Client: The site on this excisionase family DNA binding protein from Pseudonocardiaceae mixes greasy helix surfaces with charged side chains and exposed loop backbone. How can a nanobody cover the grease and still satisfy the polar groups?

The target sequence is: MSLEVLNNSIRDDRVEPEDEPCRTDLPRPIVLTVKEACQVLRISRWTLYDLIRARAIETITIGRSRRIPVSSVSKYIERRLAEDLQ

The starting nanobody is: QVQLQESGGGLVQPGGSLRLSCAASGDVSNILLMGWYRQSPGKQRELVATITDSGNSYHVYSVKGRFTISRENAKNAWYLQMNSLKPEDTGVYYCHARVIGTGESWGQGTQVTVSS

Backbone model:
């Protein structure tokens, strides 16, 4: 039995930029993955798709992937804050 | 990853004022929402105030008119000005952020005690 295994996966252990002495705050992501959106909203993937279907959160497609603009997440959060606290 | 550090708690008489500060470090560009929570003795942690990236602030009813959340972008910091303090405001106050990638981050808490 030869090695049909494990191709060494491509490992990218040096892509991180070196520390800059000036500023370390990179620009905020403009769009989020589904996982990132669920994490920041603290909801399940199921709930996120319910919100997308209800048009409560707008999304876009980049390539074959759904992405959630940070602005869509922020608008949803602000609406819920206004409804629940104001 | 984002780390949060509170300061400014203490003991104060009813009617007095305190200003809490929160300093953020790490991946601060990933912070989407900033806020303060408190935990009073015998109760669960509850929201007090929050401020968004756009600068809109939101306060729970029990503190409106007395507490004001604000932020200072250049220092990656936000504040809670607490005026007209009452004994029922006593508790541990926690700095809080919603953070892209990790979900949320919490400070260690600072004690506020309002006692006559």
């Amino acid at each position: 039995m030869s090695l049909e295994v494990l191709n060494n996966s491509i490992r990218d252990d040096r892509v991180e930029p070196e520390d800059e002495p000036c500023r370390t705050d990179l620009p905020r992501p403009i769009v989020l993955t589904v996982k990132e959106a669920c994490q920041v909203l603290r909801i399940s993937r199921w709930t996120l798709y319910d919100l997308i279907r209800a048009r409560a959160i707008e999304t876009i497609t980049i390539g074959r992937s759904r992405r959630i603009p940070v602005s869509s997440v922020s608008k949803y959060i602000e609406r819920r804050l206004a409804e629940d606290l104001q | 990853q984002v780390q949060l550090q509170e300061s400014g708690g203490g003991l104060v008489q009813p009617g007095g004022s305190l200003r809490l500060s929160c300093a953020a470090s790490g991946d601060v560009s990933n912070i989407l929402l900033m806020g303060w929570y408190r935990q009073s003795p015998g109760k669960q942690r509850e929201l007090v105030a929050t401020i968004t990236d756009s600068g809109n602030s939101y306060h729970v009813y029990s503190v409106k008119g007395r507490f004001t959340i604000s932020r200072e972008n250049a220092k990656n910091a936000w504040y809670l000005q607490m005026n007209s303090l009452k004994p029922e405001d006593t508790g541990v106050y926690y700095c809080h952020a919603r953070v892209i990638g990790t979900g949320e981050s919490w400070g260690q808490g600072t004690q506020v005690t309002v006692s006559s």

Consultant: Every structure and binding effect here is computed, with no measurement behind it. Numbering runs sequentially along each chain, without an antibody scheme. The reference begins as your starting nanobody and is replaced only when a mutant beats it.

Client: Binder R98, in CDR3, hydrogen-bonds to the backbone of target V40 and L41 and lies against R42, a like charge. Binder V99 grazes target V40. Does R98E with V99T strengthen the hold?

Consultant: No, predicted binding gets far weaker, and no reliable pose emerges. Glutamate might seem to suit target R42, but it cannot donate hydrogen bonds to backbone carbonyls as arginine can.

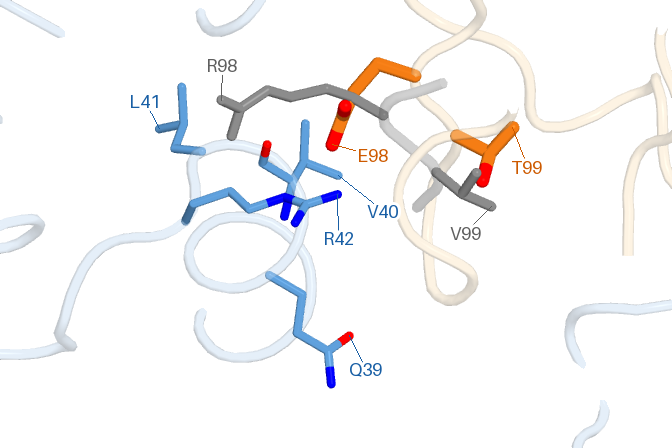
R98E and V99T near target Q39 to R42, with old side chains gray, new ones orange and target residues blue. These views use one predicted model apiece and draw its polar contacts as dashes; only those that persist from model to model count as bonds in the text.

Client: Binder N30, in CDR1, only brushes target P29. How does N30L with R98F compare with the reference?

Consultant: It falls far short in predicted affinity, with no dependable placement. Phenylalanine also lacks arginine's donors, though either swap could be responsible.

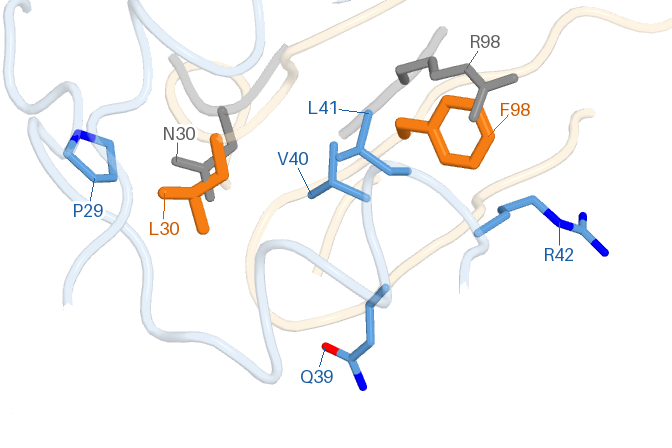
R98F and N30L with target P29 and Q39 to R42.

Client: In CDR2, binder S54 and Y58 both hydrogen-bond to target E78, and Y58 rests on L81, A82 and Q86. S54N with Y58S would impair recognition. True?

Consultant: True, predicted recognition suffers badly and the pose is unresolved. Serine keeps a hydroxyl but probably lacks tyrosine's reach and covering ring.

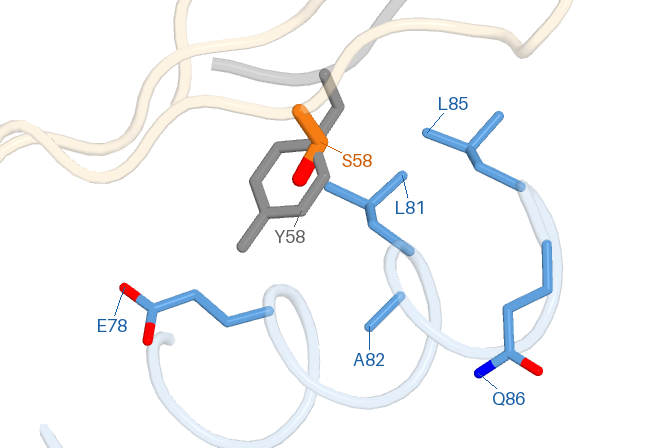
Y58S with target E78, L81, A82, L85 and Q86.

Client: How would you characterise the impact of Y58T with R98L, at those same helix and backbone contacts?

Consultant: The modelled bound state is strongly destabilised, leaving no trustworthy geometry. Both swaps remove side chains that pack and hydrogen-bond, so their costs cannot be separated.

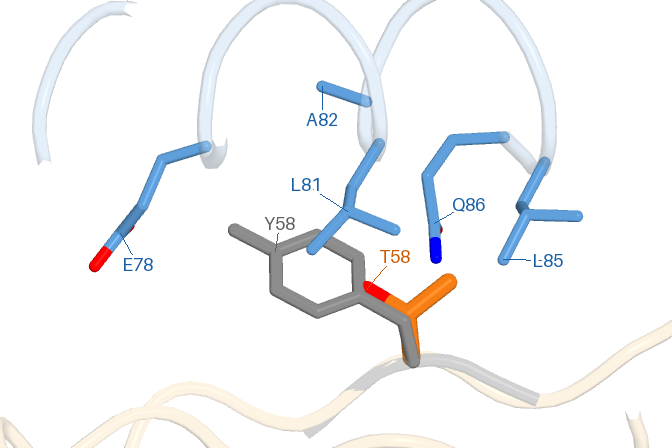
Y58T overlaid on the earlier pose, near target E78, L81 and A82.

Client: Binder D53, in CDR2, forms a salt bridge with target R28. What's the verdict on D53S with V99I, at the position skimming target V40?

Consultant: Unfavorable: much weaker predicted binding, without a credible pose. Losing the charge that pairs with R28 is a plausible cause.

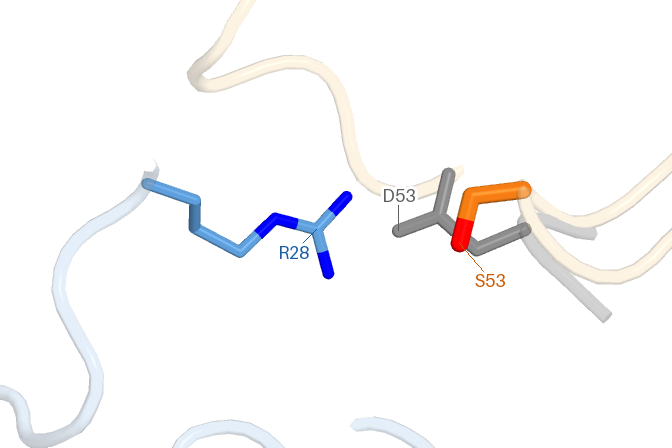
D53S overlaid on the earlier pose, beside target R28.

Client: Binder I31, in CDR1, also hydrogen-bonds to target R28, through its backbone. Does I31V with D53K leave binding intact?

Consultant: No, predicted binding is severely impaired and the docking is uncertain. Valine retains the backbone groups, so suspicion falls on lysine, which would put a positive charge beside R28.

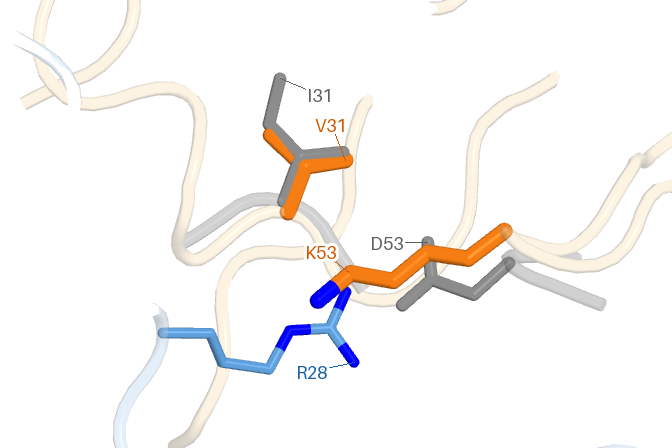
D53K and I31V overlaid on the earlier pose, beside target R28.

Client: Binder L33, in CDR1, leans on target I77, and binder N56, in CDR2, hydrogen-bonds to target E78. Does L33F with N56S tighten the grip?

Consultant: No, the computed grip is far weaker, with no settled arrangement. The ring may crowd the helix, or serine may be too short to reach E78.

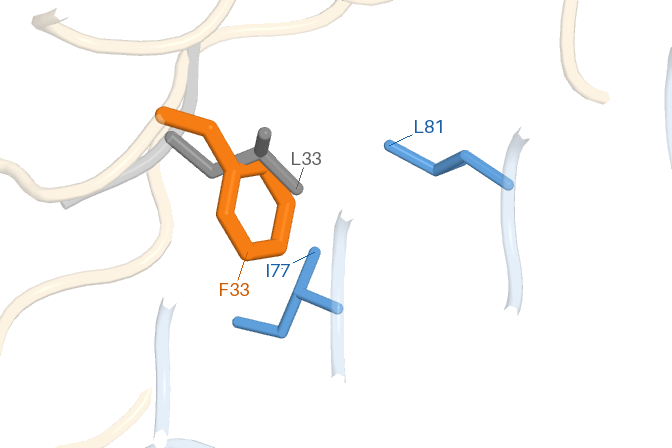
L33F overlaid on the earlier pose, near target I77 and L81.

Client: Binder S29, in CDR1, hydrogen-bonds to the backbone of target L26. How does S29E compare when paired with R98I, at the backbone contact in CDR3?

Consultant: It falls short in predicted affinity. Binder E29 merely grazes target R28, while I98 touches target V40 without the hydrogen bonds. Binder L32 also leaves V40, and framework K64 loses its bond to target L85. Packing alone apparently does not replace arginine.

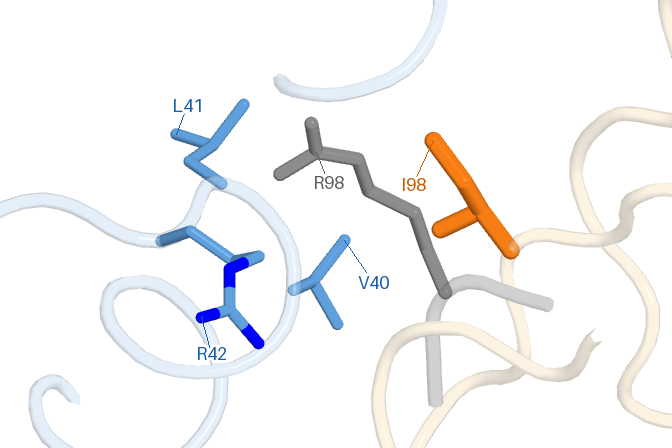
R98I with target V40, L41 and R42.

Client: Binder S57, in CDR2, hardly reaches target Q86. S57T with S29D, again at the L26 contact, would impair recognition. True?

Consultant: Not true; predicted recognition stays steady, and the reference stands. Binder D29 loses the bond and just brushes target R28, and T57 makes no lasting contact. That bond looks dispensable, which hints that R98I caused the previous loss.

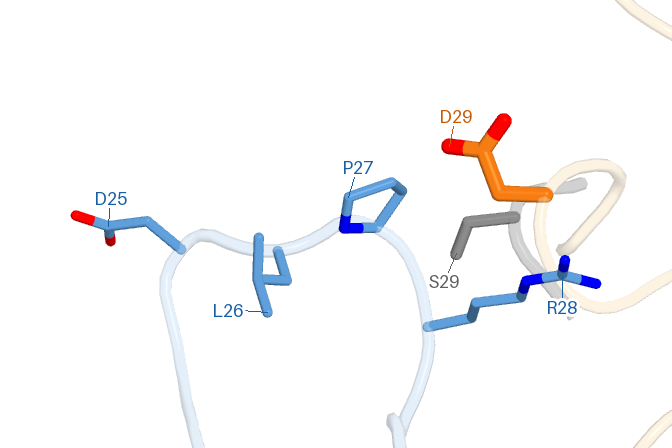
S29D with target D25, L26, P27 and R28.

Client: Binder V28 has no steady target contact, while I31 has its backbone bond to target R28. What does V28N with I31Y do to the bound state?

Consultant: It is heavily destabilised in the prediction, and no clear pose remains. The contacts don't explain this, though a change in CDR1 shape is possible.

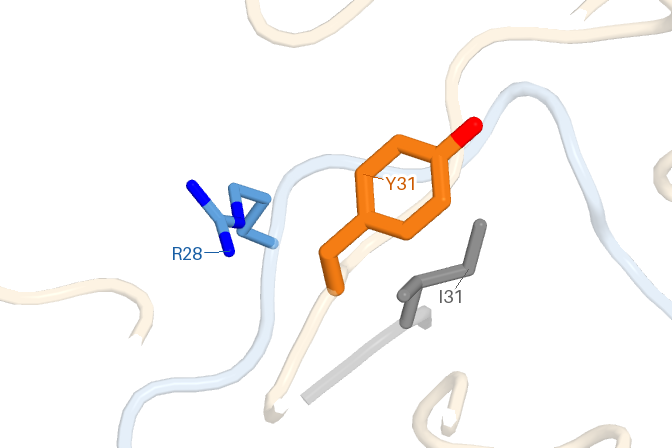
I31Y beside target R28.

Client: Binder E104, in CDR3, lies against target R42 in a salt bridge. What's the verdict on E104Y with Y58F, at the tyrosine bonded to target E78?

Consultant: Unfavorable: far weaker predicted binding, with no convincing placement. Phenylalanine drops the hydroxyl and tyrosine drops the charge, so either lost pairing could matter.

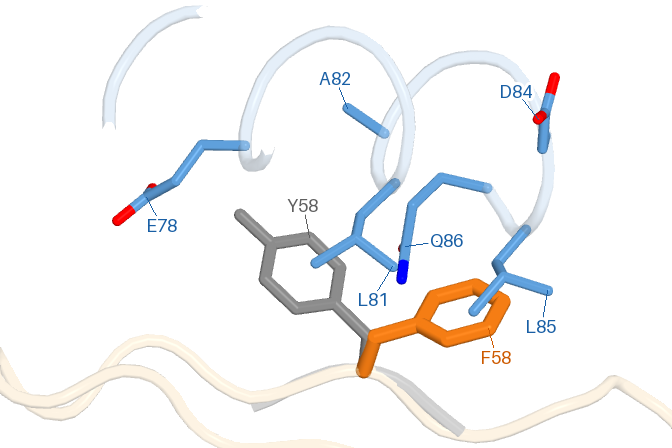
Y58F overlaid on the earlier pose, near target E78, L81, A82 and L85.

Client: In CDR2, binder T50 touches target L81, while T52 both touches and hydrogen-bonds to target E78. Does T50F with T52V leave binding intact?

Consultant: Yes, and predicted binding improves, so both swaps enter the reference. Binder F50 spreads over target E78, L81, A82 and L85, and V52 still rests on E78. Binder L33 and L47 now reach L81 too, while Y58 leaves it. Broader hydrophobic cover probably outweighs the lost bonds from binder positions 52 and 54 to E78.

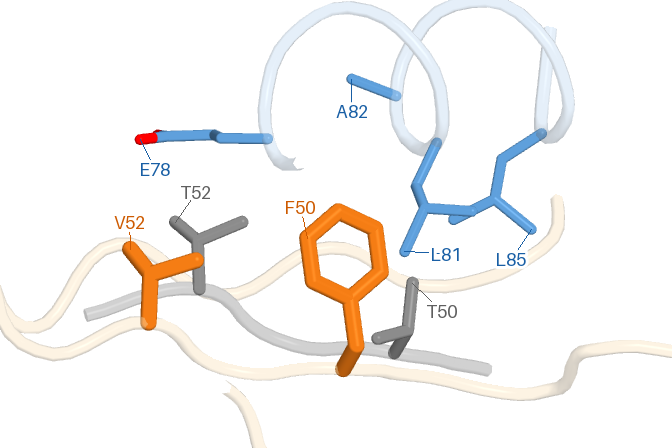
T50F and T52V with target E78, L81, A82 and L85.

Client: Binder L32, in CDR1, sits against target R28 and V40. Does L32Y with E104T, at the bridge to target R42, strengthen the hold?

Consultant: No, predicted binding drops sharply, with no reliable pose. Tyrosine may be too bulky, and threonine cannot supply the charge.

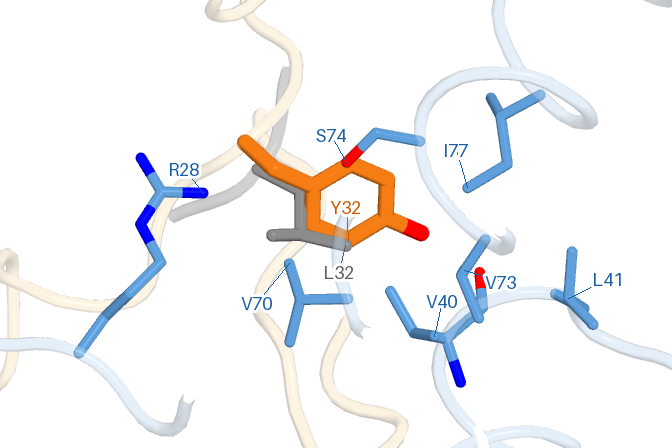
L32Y overlaid on the earlier pose, near target R28, V40, V70 and I77.

Client: Binder D53 and E104 pair with target R28 and R42. How does D53Y with E104Y compare?

Consultant: It falls far below the reference in predicted affinity, and its position is undetermined. Aromatic rings can stack on arginine, but here they seem poor substitutes for two salt bridges.

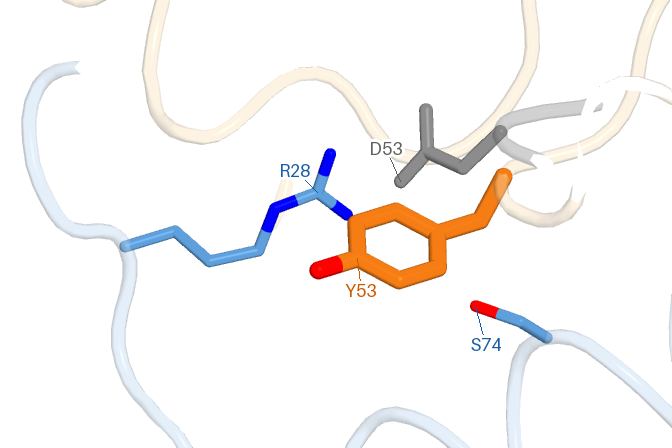
D53Y overlaid on the earlier pose, near target R28 and S74.

Client: In CDR3, binder I100 contacts target P29 and L32, and the backbone of binder G101 hydrogen-bonds to target Q39. I100L with G101N would impair recognition. True?

Consultant: True, predicted recognition is impaired. Binder L100 adds contacts with target V40 and V70, but N101 loses the Q39 bond and binder L32 slips off V40. Glycine may allow a backbone shape that the extra packing cannot make up for.

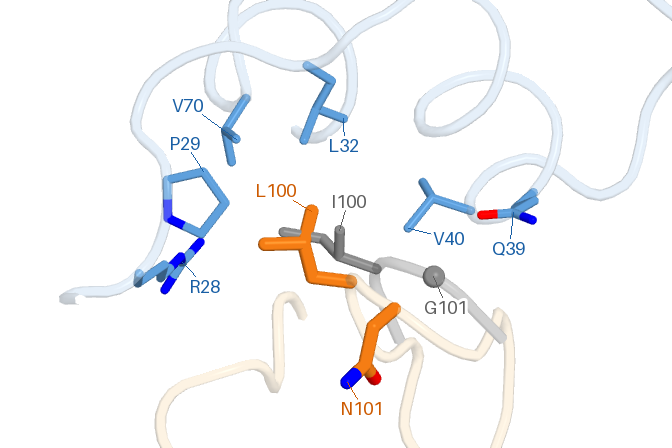
I100L and G101N with target P29, L32, Q39, V40 and V70.

Client: Binder L32 rests on target R28 and V40, and binder L33 on target I77 and L81. How do L32I and L33N together affect the bound state?

Consultant: The computed complex is destabilised. Binder I32 keeps both partners, but N33 only skims I77, and binder F50 loses target E78 and A82. A polar amide probably suits this greasy patch poorly.

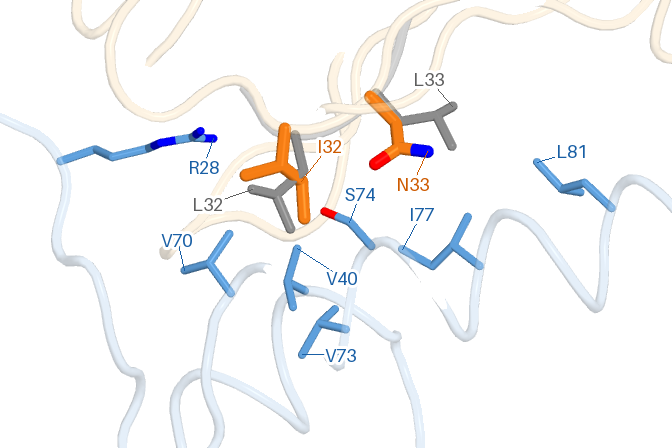
L32I and L33N with target R28, V40, I77 and L81.

Client: Binder N30 brushes target P29, and binder V52 lies on target E78. What's the verdict on N30R with V52G?

Consultant: Favorable: stronger predicted binding, and both swaps join the reference. Binder R30 lies along target L26 and P29 and hydrogen-bonds to the P27 backbone. G52 hardly touches E78, but may let CDR2 settle closer: binder D53 now bonds to target S74, and the S54 backbone to E78. Binder I31 and N56 lose their hydrogen bonds. Neither swap can claim the gain alone.

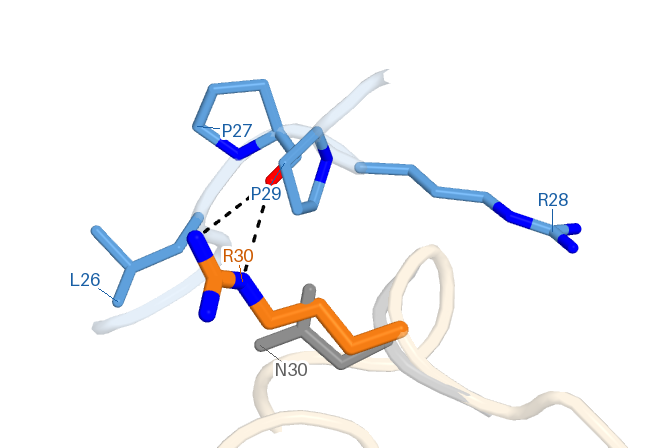
N30R near target L26 to P29, with the old binder overlaid on the new pose.

Client: Binder L33 now contacts target L81, while Y58 bonds to target E78 and rests on it and A82. Does L33V with Y58M leave binding intact?

Consultant: No, predicted binding is greatly impaired. Binder V33 touches I77 instead, and M58 keeps only A82. The bonds from binder D53 to target S74 and from the S54 backbone to E78 vanish too. Methionine has no hydroxyl for E78, which may loosen the whole loop.

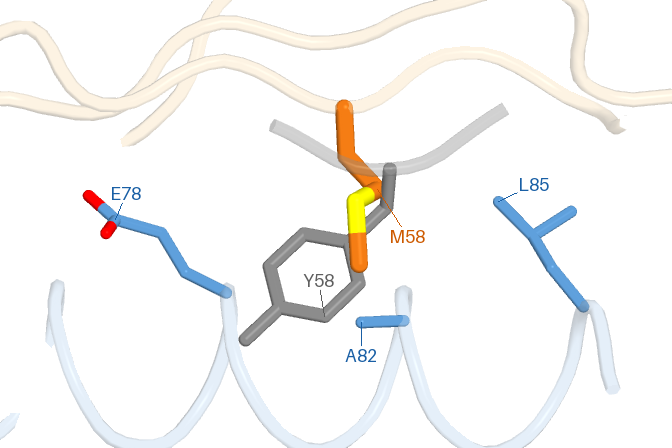
Y58M with target E78, A82 and L85.

Client: Which design comes out best overall?

Consultant: The one carrying N30R, T50F and T52G, the last reached by way of valine. It is predicted to bind far better than the start, with moderate confidence in its interface.

Its sequence is: QVQLQESGGGLVQPGGSLRLSCAASGDVSRILLMGWYRQSPGKQRELVAFIGDSGNSYHVYSVKGRFTISRENAKNAWYLQMNSLKPEDTGVYYCHARVIGTGESWGQGTQVTVSS

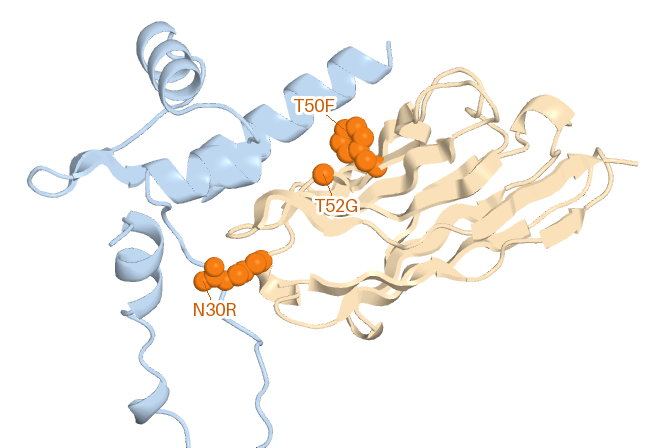
The whole final complex, with the target pale blue, the binder pale orange and side chains that differ from the start as orange spheres.

Client: So what does this target want from a binder?

Consultant: The predictions favor hydrophobic cover over target L81, A82 and L85, supplied by binder F50 with L33 and framework L47 and V60. Binder L32 and I100 provide aliphatic contacts around target V40 and P29. Around that grease, they favor specific polar partners: binder Y58 and S54 for target E78, acidic D53 and E104 for target R28 and R42, and arginines at binder 30 and 98 for exposed target backbone. Position 52 can be as small as glycine.

Since the swaps come in pairs, single-position lessons remain inferences. Still, every mutant that replaces binder D53, Y58, R98 or E104 fares worse. The predictions also argue against rings at binder 31 to 33, a polar or shorter side chain at 33, and giving up the glycine at 101.